Nanobody variants against a PWWP domain-containing protein

Target, a PWWP domain-containing protein from Bilateria: MEPLQLVWAKCRGYPWYPALIIDPKMPKGFIYNGVPLPVPPQDVLNLKKNYSHEPILYLVLFFDVKRTWQWLPPNKLELLGIDKAVDQAKMVESRKPTERKAVKKAFGDAMQFRKQVDGGK

Starting nanobody, numbered sequentially rather than by an antibody scheme: EVQLVESGGGLVQPGRSLTLSCAASGSISDDDAMGWYRQAPGKQRELVAAIGLDNTYYADSVKGRFTISRDNAKNSIYLQMNSLRPEDTALYYCARLDVDRIGKIYWGQGTQVTVSS

Predicted complex (target, then binder):
Amino acid sequence: MEPLQLVWAKCRGYPWYPALIIDPKMPKGFIYNGVPLPVPPQDVLNLKKNYSHEPILYLVLFFDVKRTWQWLPPNKLELLGIDKAVDQAKMVESRKPTERKAVKKAFGDAMQFRKQVDGGK
Amino acid sequence: EVQLVESGGGLVQPGRSLTLSCAASGSISDDDAMGWYRQAPGKQRELVAAIGLDNTYYADSVKGRFTISRDNAKNSIYLQMNSLRPEDTALYYCARLDVDRIGKIYWGQGTQVTVSS
């Protein structure tokens, strides 16, 4: 997995949720294919040390309302927007209607990000 | 709510120049990107040029001919379009890409550019 890939990301107690893999060394003000990428705050970067037992960590930015940052190992990540059946299954997985609505909205935001990066397709 | 207002479109002959302007009604963060998209009849909207803090982006079809610039004091961006071609004919939209809301684009209403003899 590489920076700028869209993923389904899993945190304990939450449904699989759309997110973006971010390069933790992203320079401020950088645009990728015309799209601005957020720089992780220093307190988020400092939290990586709390996961020193994990051999591989990715920094993700969720497409939730608050745009939450999280460090996650690869087994908590799956590619998003590759297999329509996988995407649909994740969007309907939660038994809570409010969670399903939030996940579907976040998936739409993730697909809009892809369109922006691909030049508005 | 931020509003974006484009101006400067018009009818021009091939080989001529136009400057598009876009004024924003709200504050624009230095970290946000601003850009120009265009949509020709029957085609999807495409990114033409964008400007961040440190760098710019141009679509291959406009490199060397178009220049994007930003005036933060006026909350405005500009697109200098030189050596215009008939294939540059489109409705041109100003856009703000909120760095804190990745995946969200705020659009202007568009200004028509027509390149024809």
């Amino acid at each position: 997995m590489e920076p700028l890939q869209l993923v389904w990301a899993k945190c304990r107690g939450y449904p699989w949720y759309p997110a973006l893999i971010i390069d933790p060394k992203m320079p401020k003000g950088f645009i990728y294919n015309g799209v601005p990428l957020p720089v992780p705050p220093q307190d988020v970067l400092n939290l990586k040390k709390n996961y020193s037992h994990e051999p591989i960590l990715y920094l993700v930015l969720f497409f939730d309302v608050k745009r939450t940052w999280q460090w996650l190992p690869p087994n908590k990540l799956e590619l998003l927007g590759i297999d329509k059946a996988v995407d649909q299954a994740k969007m309907v997985e939660s038994r809570k209607p409010t969670e399903r609505k939030a996940v579907k909205k976040a998936f739409g935001d993730a697909m809009q990000f892809r369109k922006q990066v691909d030049g508005g397709k | 709510e931020v509003q974006l207002v484009e101006s400067g479109g018009g009818l021009v002959q091939p080989g001529r120049s136009l400057t598009l302007s876009c004024a924003a009604s709200g504050s624009i963060s230095d970290d946000d990107a601003m850009g120009w998209y265009r949509q020709a009849p029957g085609k999807q909207r495409e990114l033409v040029a964008a400007i961040g803090l440190d760098n710019t982006y141009y679509a291959d079809s406009v490199k060397g001919r178009f220049t994007i610039s930003r005036d933060n004091a006026k909350n405005s961006i500009y697109l200098q379009m030189n050596s215009l071609r008939p294939e540059d004919t489109a409705l041109y939209y100003c856009a703000r890409l909120d760095v804190d809301r990745i995946g969200k684009i705020y659009w202007g209403q568009g200004t028509q550019v027509t390149v024809s003899s």

All structures and binding outcomes here are computed, not measured.

1. A33I — predicted call: worse. The replacement puts a larger, branched side chain in the binder's CDR1. Neither the starting design nor this variant can be placed reliably on the target, so contacts cannot explain the drop. The starting design remains the best design so far.

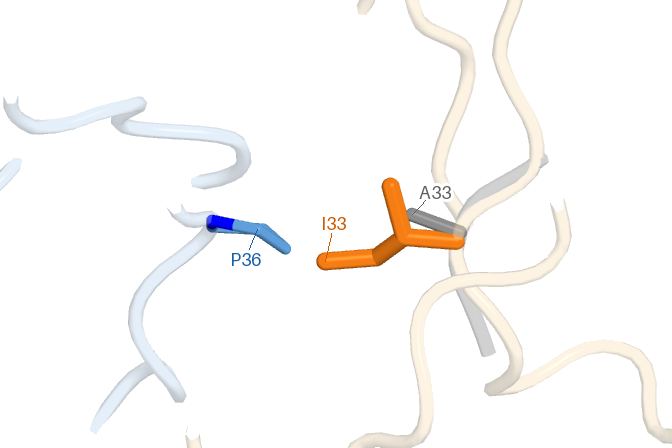
A33I near target P36, with the old binder laid onto the new pose, the old side chain in gray, the new one in orange and the target's residues in blue. These views use one predicted model apiece and draw its polar contacts as dashes; some don't hold up in repeat predictions, and the text doesn't count them.

2. With N55I, predicted binding weakens. A polar amide in the binder's CDR2 becomes a hydrocarbon side chain. The binding geometry is uncertain both before and after, which leaves the cause open. N55 stays.

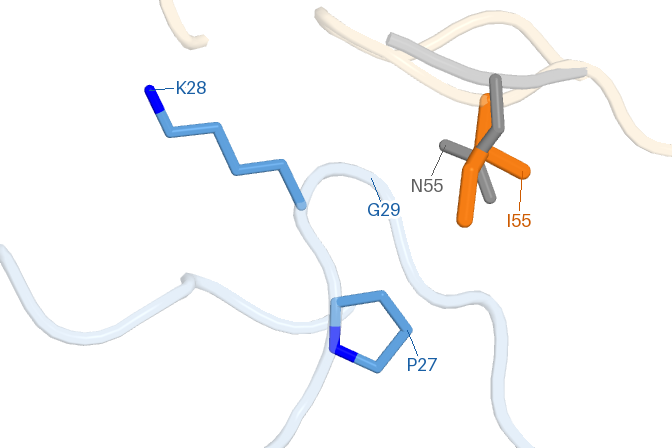
N55I near target P27, K28 and G29, with the old binder laid onto the new pose.

3. Evaluated G103L/K104Y. This binder is predicted to bind more strongly than the best design so far, and it adopts a well-defined pose. In CDR3, L103 rests against target D109, Q112 and F113, all helical residues. Binder Y104 lies against target R67 and hydrogen-bonds to the backbone of V65. Leucine supplies nonpolar surface that glycine lacks, and tyrosine may suit a neighboring arginine better than a positive lysine does, though this variant cannot separate the two effects. Both replacements carry forward.

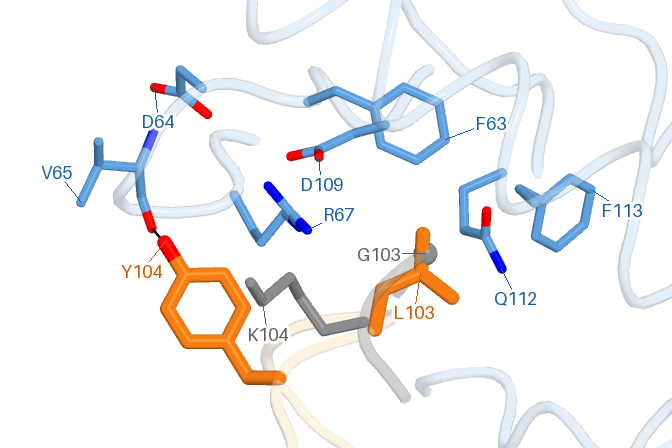
G103L/K104Y with target F63, V65, R67, D109, Q112 and F113.

4. I51M/Y104A on the binder: predicted binding sharply down against the best design so far. Before the change, binder I51 only grazes target I31, while Y104 engages target V65 and R67. Afterward the pose is no longer reliable. Losing the tyrosine ring is a plausible cause, but the methionine may contribute. Neither is kept.

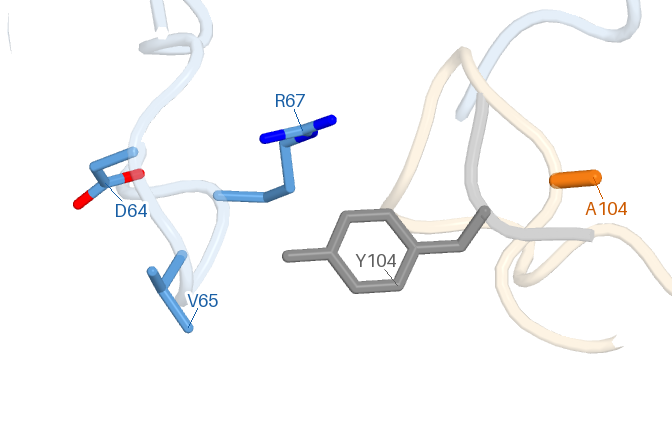
Y104A with target D64, V65 and R67.

5. D31I/N55K — predicted call: far worse. In the best design so far, binder D31 forms a salt bridge with target K28, and binder N55 sits against target I31 and hydrogen-bonds to its backbone. The variant has no dependable placement. Removing a negative charge and adding a positive one near a target lysine could both be unfavorable, and their shares are unknown. Both are dropped.

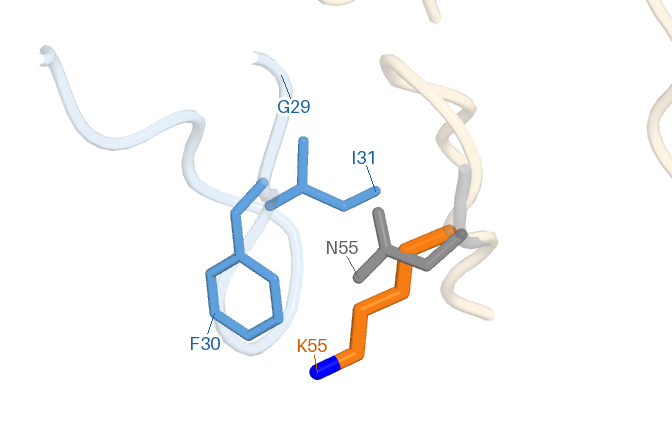
N55K near target G29, F30 and I31, with the variant laid onto the earlier design's pose.

6. With A33M, predicted binding weakens greatly. The methyl group of binder A33 touches target P36, and with methionine there the pose becomes uncertain. Isoleucine also fares poorly at this position in variant 1, which suggests that there is room only for a small side chain. A33 stays.

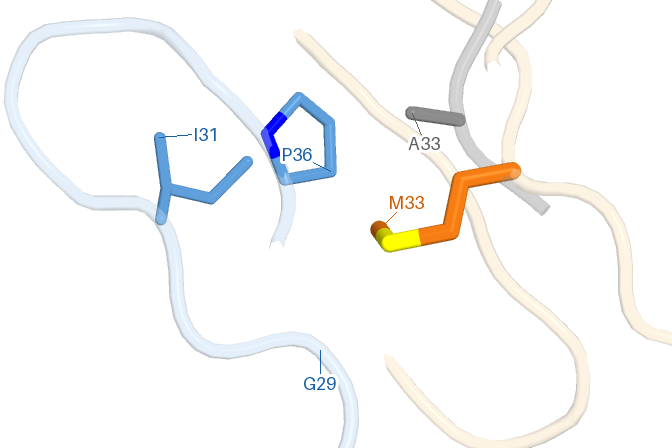
A33M with target G29, I31 and P36.

7. Evaluated Y104E. This binder is expected to bind more weakly than the best design so far. The tyrosine's contacts with target V65 and R67 give way to an unresolved pose. Glutamate could in principle pair with R67, but a negative charge appears to be no substitute for the ring. Because the replacement comes alone, it supports a role for Y104 itself, which is retained.

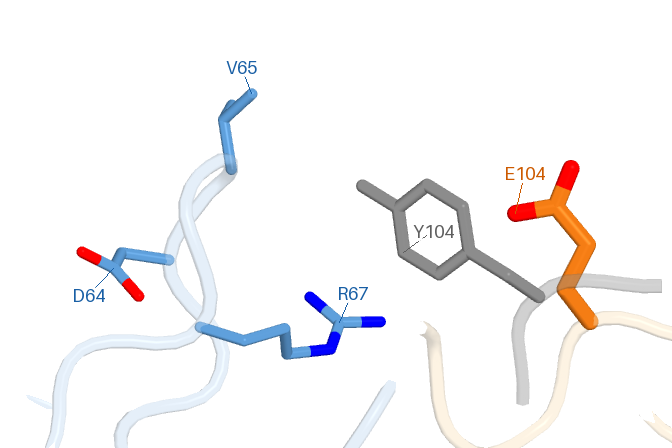
Y104E with target D64, V65 and R67.

8. N55G on the binder: computed binding far down against the best design so far. Glycine removes the side chain that contacts target I31 and bonds to its backbone, and the binder loses its clear placement. Extra flexibility in CDR2 may add to the cost. Alongside N55I, this points to a preference for the small polar amide, so N55 stays.

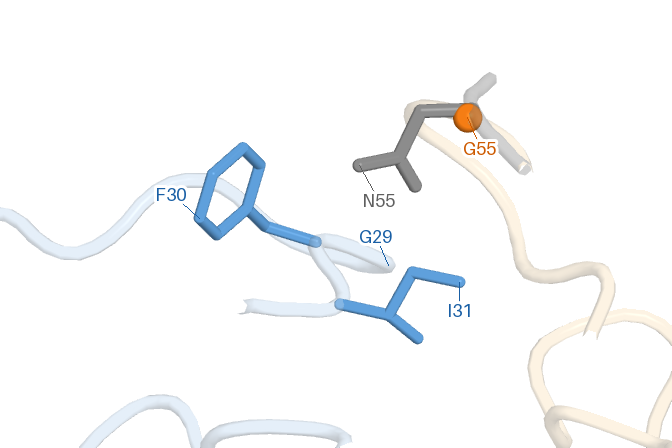
N55G near target G29, F30 and I31, with the variant laid onto the earlier design's pose.

9. L97F — predicted call: far better. This CDR3 position touches target P36 with either side chain, and elsewhere binder N55 gains a contact with target F30. Aromatic rings often stack well against proline, so the gain may come from a better fit to the same partner. L97F carries forward with G103L/K104Y.

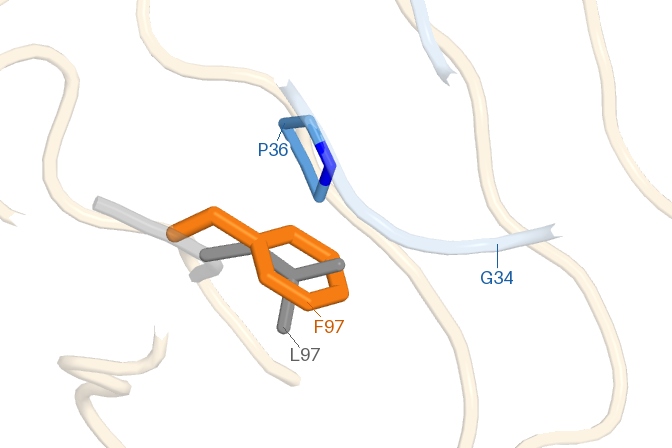
L97F with target G34 and P36.

10. With Y57H, modelled binding weakens. Histidine at this CDR2 position keeps the tyrosine's contacts with target N33 and G34 and adds one with G120, including a hydrogen bond to its backbone. Binder A50 gains a contact with target I31, while binder L47 loses one with target Q116. These changes do not clearly explain the decline, and they show that an added hydrogen bond need not improve a design. Y57 stays.

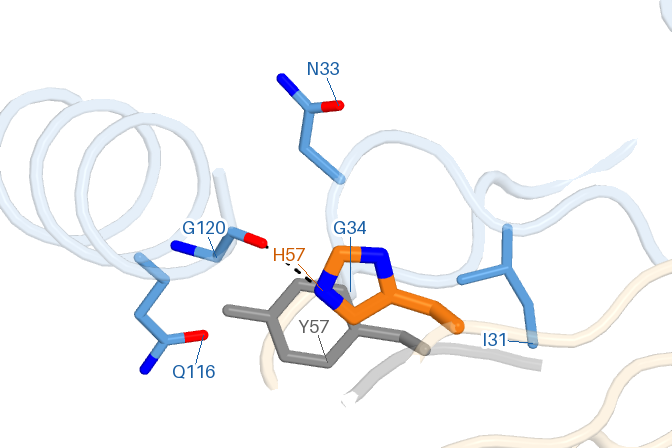
Y57H with target I31, N33, G34, Q116 and G120.

11. Evaluated G52F. This binder is predicted to bind much more strongly than the best design so far. Glycine in CDR2 hardly reaches target G29 and I31, whereas phenylalanine presses against both and against P36. Nearby, binder Y57 gains contact with target I31, and binder V99 with target P36. Binder N55 moves its hydrogen bond from the backbone of target I31 to that of G29 and leaves F30, while binder L53 loses a backbone-to-backbone bond with target G29. The ring probably fills a gap along this target loop, outweighing those losses. G52F carries forward.

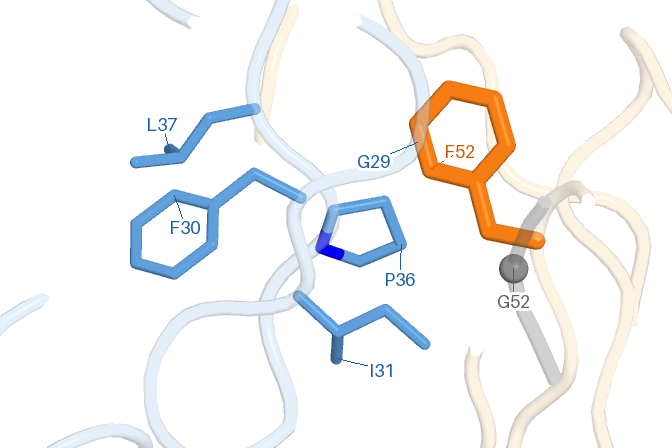
G52F with target G29, F30, I31, P36 and L37.

12. D31W/F52L on the binder: predicted binding down against the best design so far. Tryptophan still touches target K28 but cannot form the salt bridge. Leucine keeps target G29 and I31 but no longer reaches P36, and binder Y57 loses target I31. The missing charge pair, the reduced nonpolar contact or both could account for the result. Neither replacement is kept.

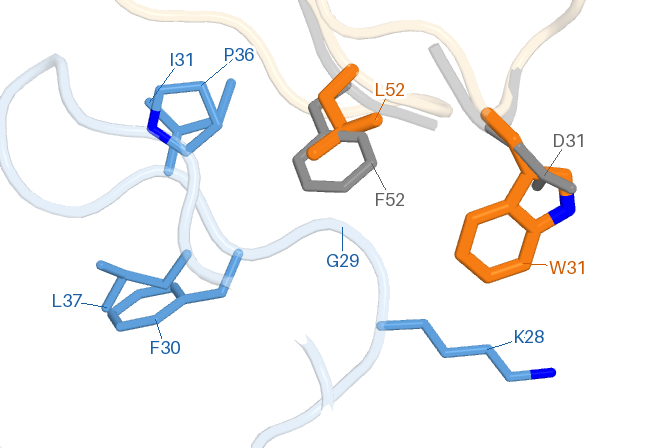
D31W/F52L with target K28, G29, I31 and P36.

13. I51T — predicted call: no real difference. Isoleucine and threonine at this CDR2 position both only brush target I31. The side chain seems to contribute little to the interface, which would explain why a smaller, more polar one is tolerated. With no clear gain, I51 stays.

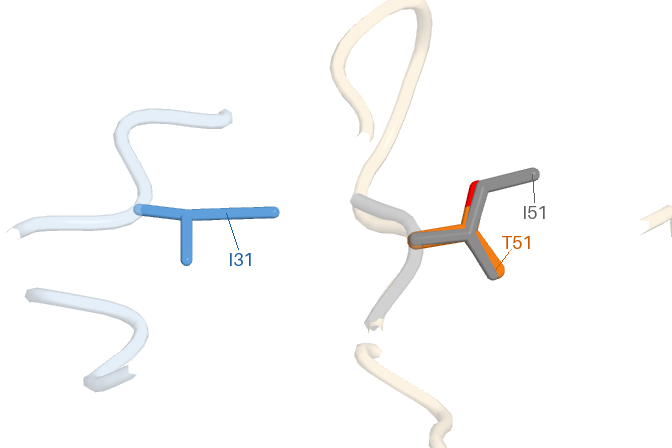
I51T with target I31.

14. With Y57F, predicted binding holds about steady. In the best design so far, binder Y57 contacts target I31, N33, G34 and G120 and hydrogen-bonds to the G120 backbone. Phenylalanine keeps the first three and loses G120 altogether. Since histidine makes that bond and still fares worse in variant 10, the six-membered ring appears to matter more than the hydrogen bond. Y57 is retained.

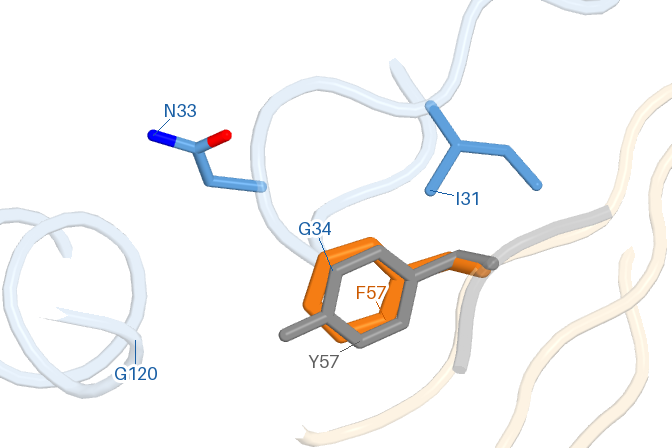
Y57F with target I31, N33, G34 and G120.

15. Evaluated F97W. This binder is computed to bind more weakly than the best design so far. Tryptophan still meets target P36, but farther along CDR3, R101 loses target K66 and Y104 loses its hydrogen bond to target V65. The larger ring may push the binder loop out of its preferred position. F97 stays.

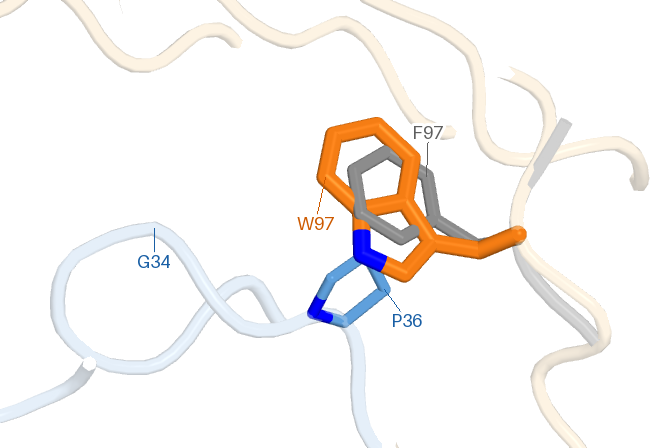
F97W with target G34 and P36.

16. L53G/Y104K on the binder: expected binding down against the best design so far. Binder L53 lies against target K28 and G29, and Y104 engages target V65 and R67, but neither new residue holds a consistent contact. Binder R101 also loses target K66. Restoring lysine near R67 may be electrostatically unfavorable, although that cannot be separated from the loss of the leucine. Both replacements are dropped.

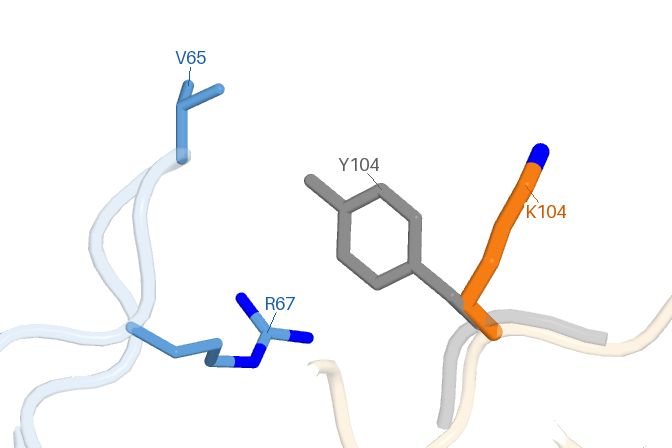
Y104K with target V65 and R67.

17. F97S — predicted call: far worse. Phenylalanine sits against target P36, while the small, polar serine scarcely reaches it. Taken with leucine and tryptophan, this suggests that binder position 97 needs enough flat, nonpolar surface to cover the proline without disturbing the rest of CDR3. F97 stays.

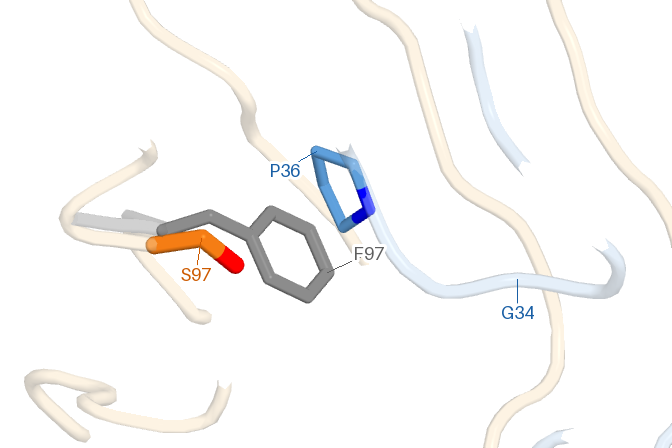
F97S with target G34 and P36.

18. With I102M/Y104W, predicted binding weakens greatly. Methionine keeps the isoleucine's contacts with target P38, L61 and F63 and adds L20, but the hydrogen bond from the binder backbone to target R67 is gone. Tryptophan leaves target V65 and R67 for P36 and Q116, with hydrogen bonds to G34 and Q116. Binder V99 loses target P36 and L37, binder Q44 loses its bond to target K115, and binder R101 ends up near the like-charged target K105. New contacts from binder N55 to target G29 and binder F97 to target V35 do not appear to compensate. The pattern suggests a displaced CDR3, which cannot be assigned to either replacement alone. Neither is kept.

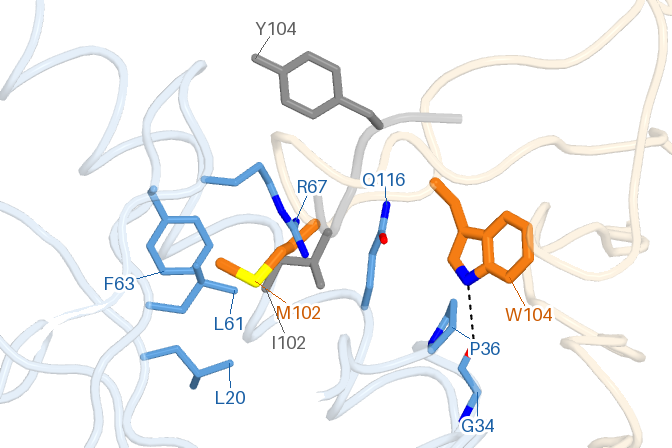
I102M/Y104W with target L20, G34, P36, L61, F63, R67 and Q116.

19. Evaluated A50F. This binder is predicted to bind much more weakly than the best design so far. Alanine in CDR2 only skims target I31, while phenylalanine contacts both I31 and P36. However, binder R101 loses target K66, and Y104 loses its bond to target V65, the same losses as with F97W. With binder F52 and F97 already on P36, another ring probably crowds the site. A50 stays.

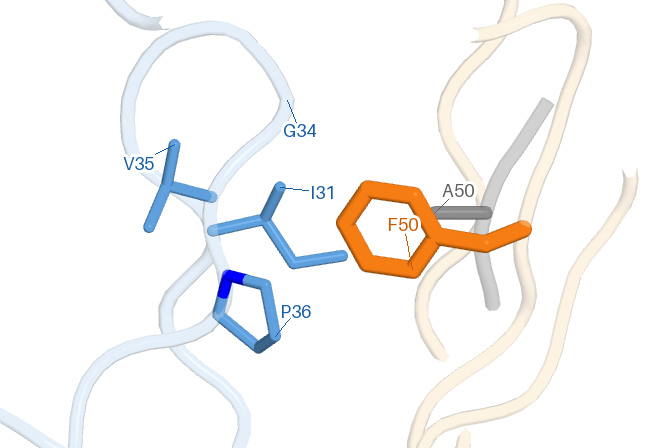
A50F with target I31, G34, V35 and P36.

The best design overall is variant 11, which carries G52F/L97F/G103L/K104Y. It has a confidently modelled interface and is predicted to bind far better than the starting design.

Final sequence: EVQLVESGGGLVQPGRSLTLSCAASGSISDDDAMGWYRQAPGKQRELVAAIFLDNTYYADSVKGRFTISRDNAKNSIYLQMNSLRPEDTALYYCARFDVDRILYIYWGQGTQVTVSS

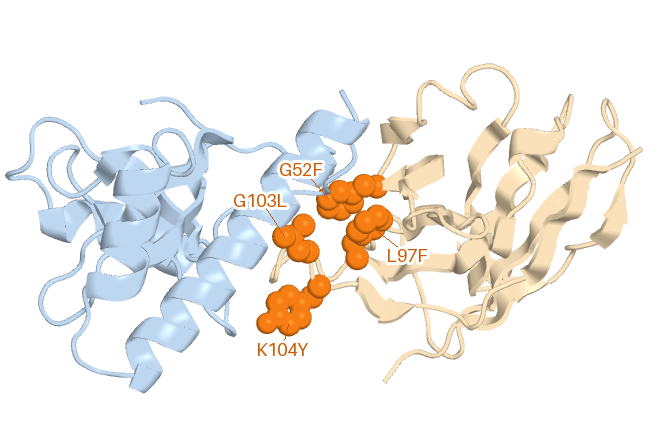
The whole final complex, with the target in pale blue, the binder in pale orange and the side chains that differ from the start as orange spheres.

The predictions favor a binder that covers the target loop from K28 to P38 with closely fitted nonpolar side chains. Target P36 is central, and phenylalanines at binder positions 52 and 97 each touch it and each bring a large predicted gain. Binder A33 and V99 also meet this proline. Along the same target loop, the favored design keeps D31 for a salt bridge with target K28, L53 beside it, and N55 for a hydrogen bond to the target backbone. Binder position 57 does about equally well with tyrosine or phenylalanine, and position 51 tolerates threonine.

The rest of CDR3 covers a second patch. Binder I102 meets target P38, L61 and F63, binder L103 meets the target helix around F113, and binder R101 and Y104 engage the target loop from V65 to R67. Tyrosine is favored at 104, while the evidence for D31, L53, I102 and L103 comes only from paired replacements and is less certain.

The predictions argue against enlarging the binder's alanines at 33 and 50, going to tryptophan or serine at 97, giving up the amide at 55, using histidine at 57, or placing a charge at 104. They favor added bulk where it seems to fill a gap and leaves the CDR3 contacts with target V65 to R67 intact.